# Tuning a nanobody against a pentapeptide repeat protein

The target was a pentapeptide repeat-containing protein from an unclassified Candidatus Peregrinibacteria bacterium, possibly just one domain of it.

Target sequence: MDVDAFIKFIETNDVLTGKFEFCRNEDLMDLDFVNKRFVDFELRGGDYASGSFINCTFDRVLFKDLTLVGVSFGNCDFIDCKLSNVESDFSLSNCRIGHFTTTQESF

Starting nanobody: QVQLQESGGGLVQAGGSLRLSCAASGSDSSISTADWDRQAPGKQRELVATISSSGITEYADSVKGRFTISRDNAKNTVYLQMNSLKPEDTAVYYCNALMISSSGIAKAYWGQGTQVTVSS

The site comprised two stretches of target strand, Ser88 to Leu92 and His99 to Thr103, and adjoining loop residues. The nanobody's CDR3 paired with the first through backbone hydrogen bonds, while CDR1, CDR2 and the framework met the second. Numbering is sequential along each chain, without an antibody scheme. All structures and binding effects here were computed, and none was measured.

Each design made one substitution in the incumbent, the best nanobody up to that point.

## 1. Position 98

The first design put isoleucine in place of Leu98, a CDR3 residue resting on the target's Phe90 and Phe100. Predicted affinity was lower, and no reliable complex emerged. Branching nearer the backbone may have spoiled the fit against the rings.

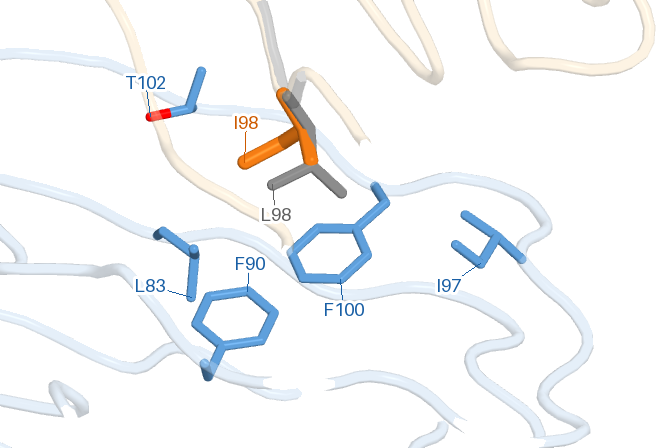
Isoleucine (new, orange) in place of Leu98 (old, gray), with target residues in blue, including Phe90 and Phe100. Each close-up shows one of several predicted models, with close polar atoms joined by dashes; only those that persist from model to model count as bonds in the text.

## 2. Position 33

Arginine went in place of Thr33 in CDR1, which lay against target Phe100 and hydrogen-bonded to its backbone. The predicted effect was strongly negative. The model found no convincing placement, perhaps because a long, charged side chain could not fit so near the strand.

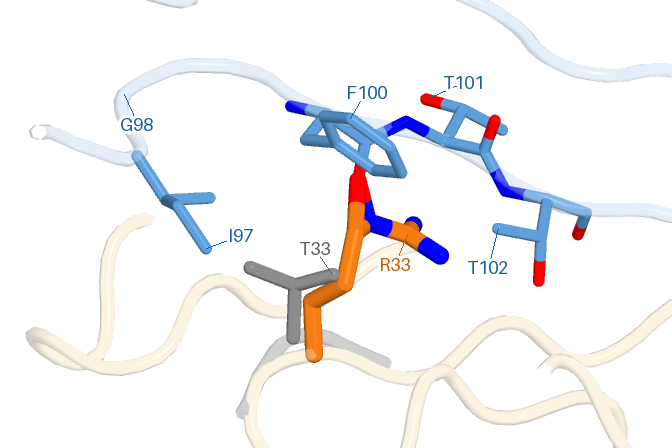
Arginine in place of Thr33, near target Phe100, Thr101 and Thr102.

## 3. Position 97

Glutamate was tried in place of Ala97, a CDR3 residue that only grazed target Thr102. Predicted affinity was essentially unchanged. Glutamate remained just as peripheral, suggesting that this side chain had little role at the interface.

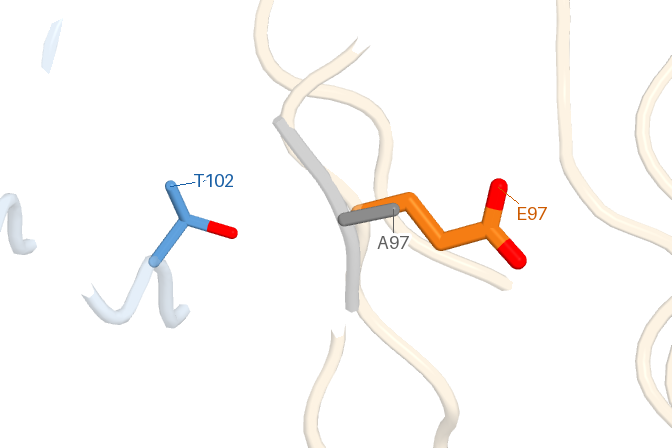
Glutamate in place of Ala97, with target Thr102.

## 4. Position 58

In CDR2, Glu58 touched and hydrogen-bonded to target His99. Histidine in its place was computed to be roughly neutral. The packing survived without the hydrogen bond, which was apparently dispensable.

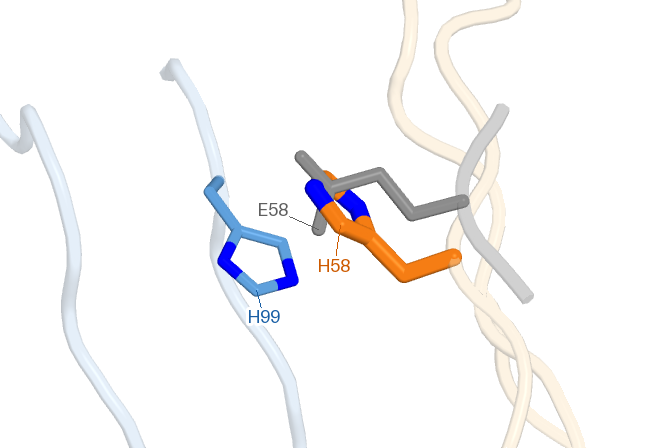
Histidine in place of Glu58, beside target His99.

## 5. Position 105

This design had arginine in place of Ile105, which sat against the target's Asp89 and Ser91 from CDR3. It was expected to be a stronger binder and became the incumbent. Arginine formed a salt bridge with Asp89, plausibly a better partner for that carboxylate than a hydrocarbon. A second bridge appeared between the nanobody's Arg45 and target Glu105.

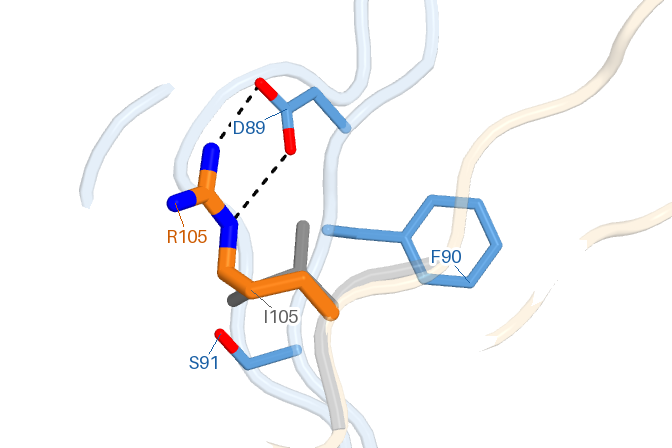
Arginine in place of Ile105, with target Asp89, Phe90 and Ser91.

## 6. Position 50

With serine in place of Thr50, a CDR2 residue packed against target Thr101, predicted affinity hardly moved. Serine merely brushed the target's His99 and Thr101. The nanobody's Arg45 traded its salt bridge for a hydrogen bond to the backbone of target Gln104, and its Asp37 bonded to target Thr103. Threonine's methyl seemed to matter little, and the incumbent stood.

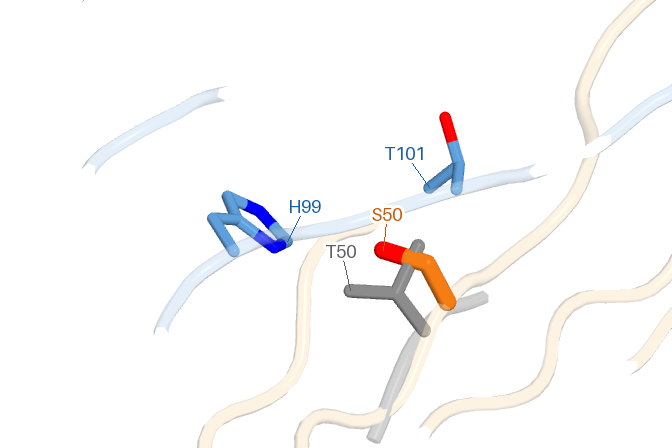
Serine in place of Thr50, near target His99 and Thr101.

## 7. Position 98

Arginine was placed at the position of Leu98, which in this incumbent leaned on target Phe100. The design was far less likely to bind, by the model, and had no dependable pose. Bulk and charge probably suited this aromatic patch poorly; with the isoleucine result, that suggested both shape and hydrophobicity counted.

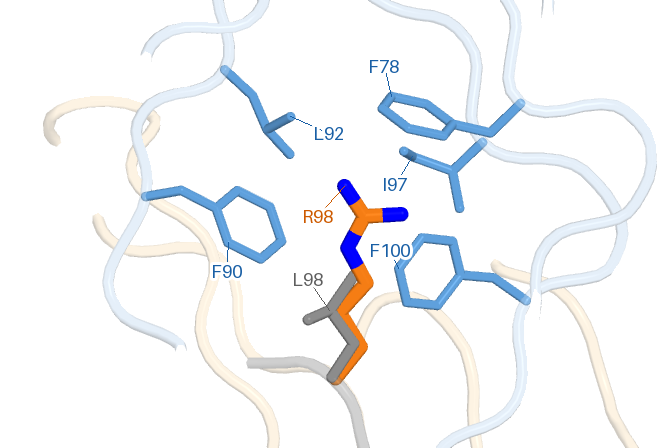
Arginine in place of Leu98, overlaid on the incumbent's pose, among target Phe78, Phe90, Leu92, Ile97 and Phe100.

## 8. Position 56

Next came asparagine in place of Ile56, in CDR2 and only faintly in contact with target His99. The predicted effect was negligible. Asparagine made no lasting contact. The nanobody's Arg45 again lost its salt bridge without evident cost, so that bridge probably contributed little.

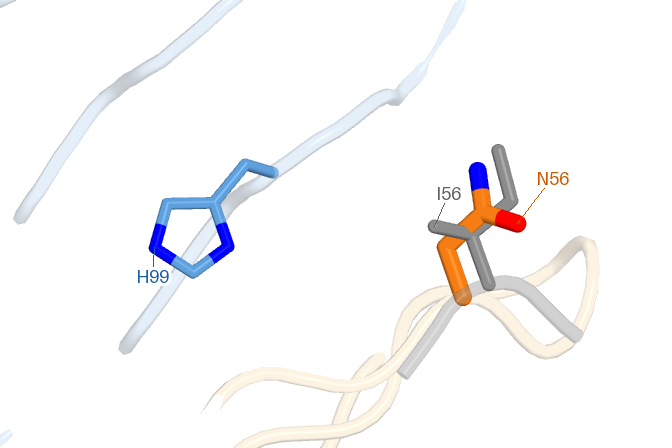
Asparagine in place of Ile56, with target His99.

## 9. Position 97

Proline in place of Ala97, at the fringe of target Thr102, was computed to be unfavorable. That marginal contact persisted, and the nanobody's Arg45 switched partners as in design 6, so the contacts offered no clear explanation. Since glutamate was tolerated, proline may have disturbed the backbone at the base of CDR3.

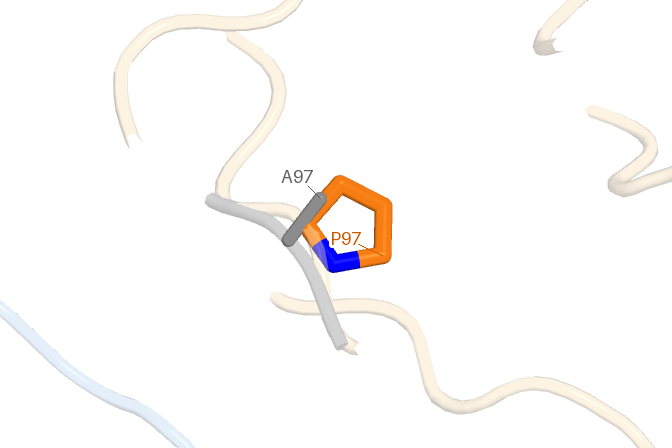
Proline in place of Ala97, with no target residue close enough to draw.

## 10. Position 100

Here phenylalanine stood in place of Ile100, the CDR3 residue covering target Leu92. The design was expected to be a weaker binder. The ring still met Leu92, and only the nanobody's Arg45 bridge was lost. The cause was unclear, though a compact aliphatic group may have fitted better.

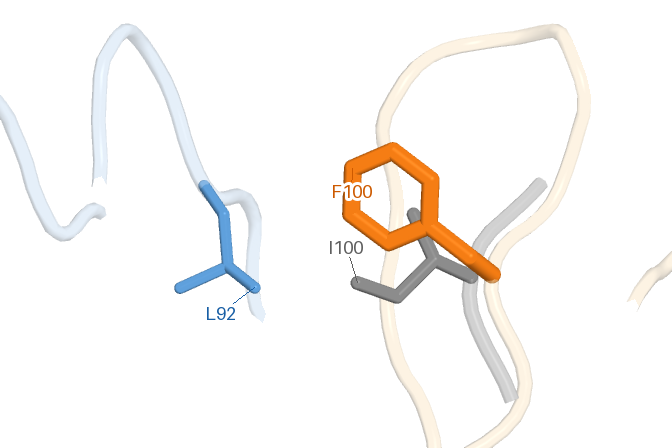
Phenylalanine in place of the nanobody's Ile100, beside target Leu92.

## 11. Position 106

Ala106 in CDR3 made backbone hydrogen bonds with target Asp89 and Phe90, and nestled against Phe90 and Leu92. With methionine in its place, predicted affinity was much lower. No trustworthy pose was found, as might happen if a long side chain pried the paired strands apart.

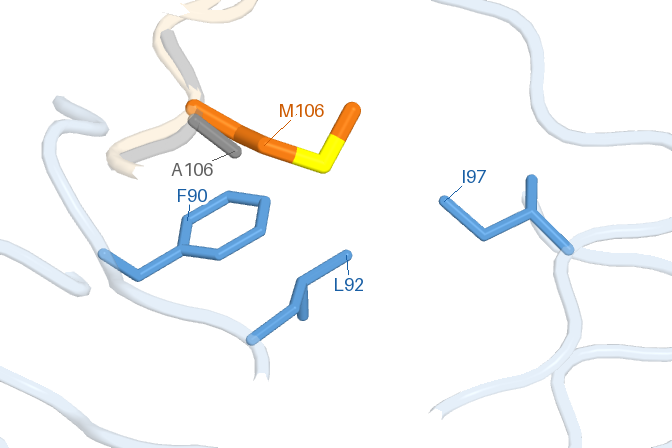
Methionine in place of Ala106, near target Phe90, Leu92 and Ile97.

## 12. Position 106

Valine was then tried in place of the same strand-pairing Ala106. The predicted effect was negative, though less severe than with methionine. Valine kept alanine's contacts, but the nanobody's Ile100 came off target Leu92 and its Arg45 bridge vanished. Even two extra methyl groups seemed to crowd this spot.

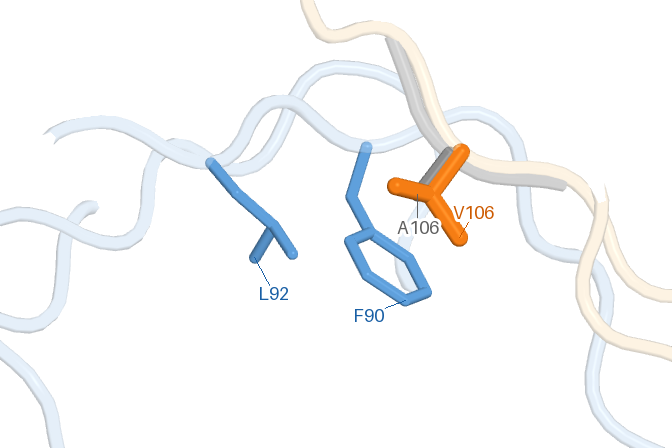
Valine in place of Ala106, with target Phe90 and Leu92.

## 13. Position 107

Tyrosine went in place of Lys107, which lay along target Asp89 in CDR3. By the model, this design was less likely to bind. Tyrosine packed against and hydrogen-bonded to Asp89, and the nanobody's Asp37 and Asn96 gained contacts with target Thr103. However, its Trp110 left Thr103, and its Ala106 lost the backbone bond to Asp89. Looser strand pairing and the missing positive charge may have outweighed the gains.

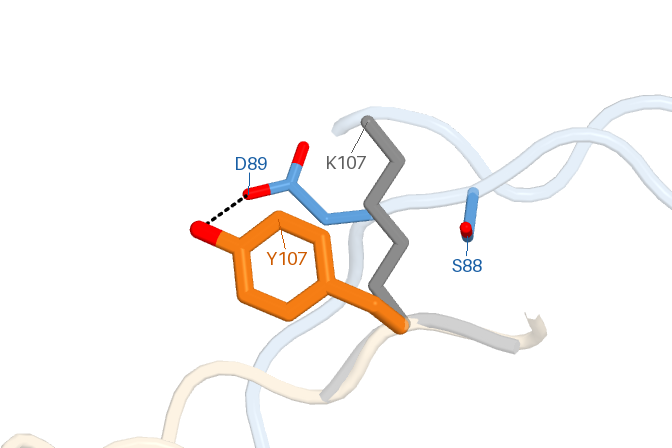
Tyrosine in place of Lys107, near target Ser88 and Asp89.

## 14. Position 108

This design carried asparagine in place of Ala108, a CDR3 residue that touched target Thr102 and hydrogen-bonded through its backbone to Ser88. The substitution was computed to be favorable and was carried forward. Asparagine engaged Ser88 through both backbone and side chain, and the pose shifted. The nanobody's Thr33 moved its backbone-directed bond from target Phe100 to Thr102 and packed against Thr101 and Thr102, while its Asp35 lost contact with both. The gain could have come from the amide, the repositioning or both.

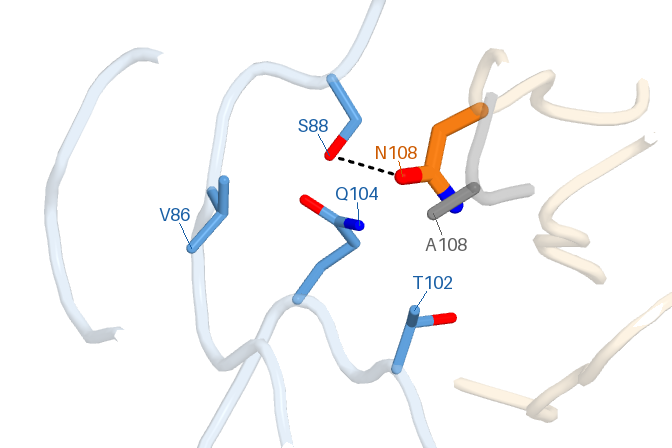
Asparagine in place of Ala108, among target Val86, Ser88, Thr102 and Gln104.

## 15. Position 108

With serine in place of Asn108, which held target Ser88 by two hydrogen bonds, predicted affinity was lower. Serine only skimmed the target's Ser88 and Gln104, and the nanobody's Asn96 lost touch with Gln104. Like alanine, serine probably lacked the reach of the amide, so asparagine stayed.

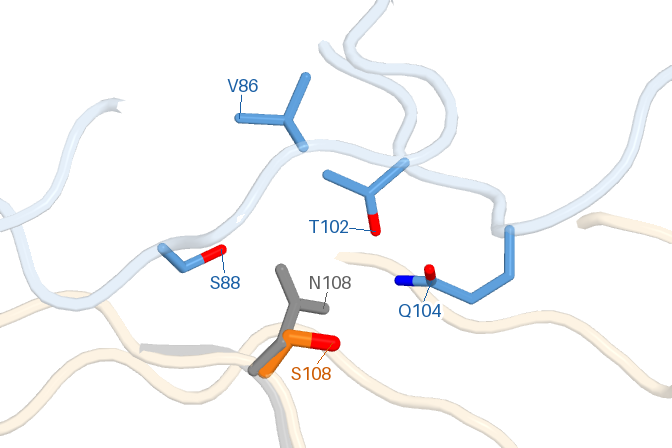
Serine in place of Asn108, among target Val86, Ser88, Thr102 and Gln104.

## 16. Position 54

Aspartate was introduced in place of Ser54, a CDR2 residue hydrogen-bonded to target His99. The predicted effect was positive, making this the incumbent. Aspartate retained the bond and added packing against the target's Gly98 and His99, and its carboxylate may have been a better partner for the imidazole. Elsewhere, the nanobody's Asn96 left target Gln104, and its Asn108 lost the side-chain bond to Ser88.

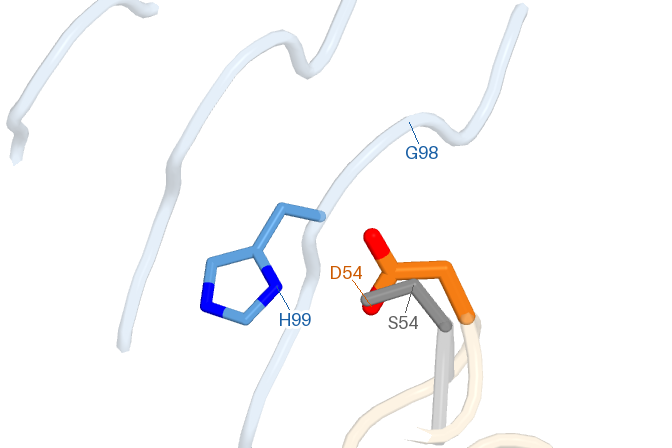
Aspartate in place of Ser54, with target Gly98 and His99.

## What the target wants from a binder

The best design combined aspartate in place of Ser54, arginine in place of Ile105 and asparagine in place of Ala108. It was expected to be a much stronger binder than the starting nanobody, with a confidently modelled interface.

Final nanobody: QVQLQESGGGLVQAGGSLRLSCAASGSDSSISTADWDRQAPGKQRELVATISSDGITEYADSVKGRFTISRDNAKNTVYLQMNSLKPEDTAVYYCNALMISSSGRAKNYWGQGTQVTVSS

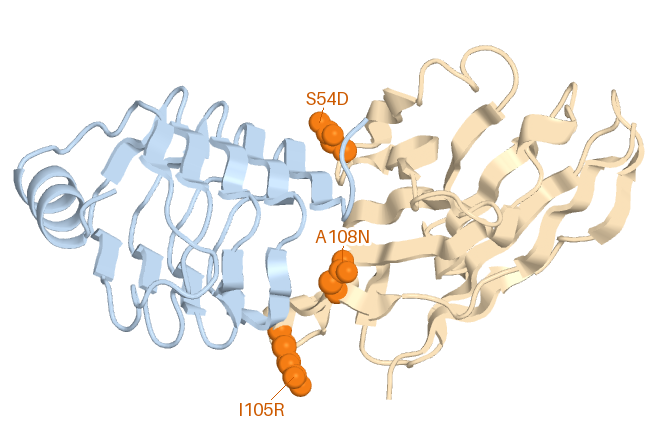
The final complex, with the target pale blue, the nanobody pale orange and the substituted side chains as orange spheres.

The predictions favored a CDR3 paired backbone to backbone with the target's Ser88, Phe90 and Leu92. On the hydrophobic side, they preferred the nanobody's small Ala106 against target Phe90, Leu98 against Phe90 and Phe100, and Ile100 against Leu92. Target Asp89 was best met by positive charge, with salt bridges from the nanobody's Arg105 and Lys107.

Polar groups were favored at the flanks: the nanobody's Asp54 beside target His99, and its Asn108, whose side chain finally bonded to target Gln104. Its compact Thr33 sat close against target Thr101 and Thr102. Its Leu47, Thr50, Glu58 and Ala60 also gathered around target Phe107 in the final pose, an arrangement no substitution tested.

On the nanobody, the predictions argued most strongly against long side chains at positions 33, 98 and 106. They also disfavored beta-branching at 98 and 106, aromatic rings at 100 and 107, serine at 108 and proline at 97.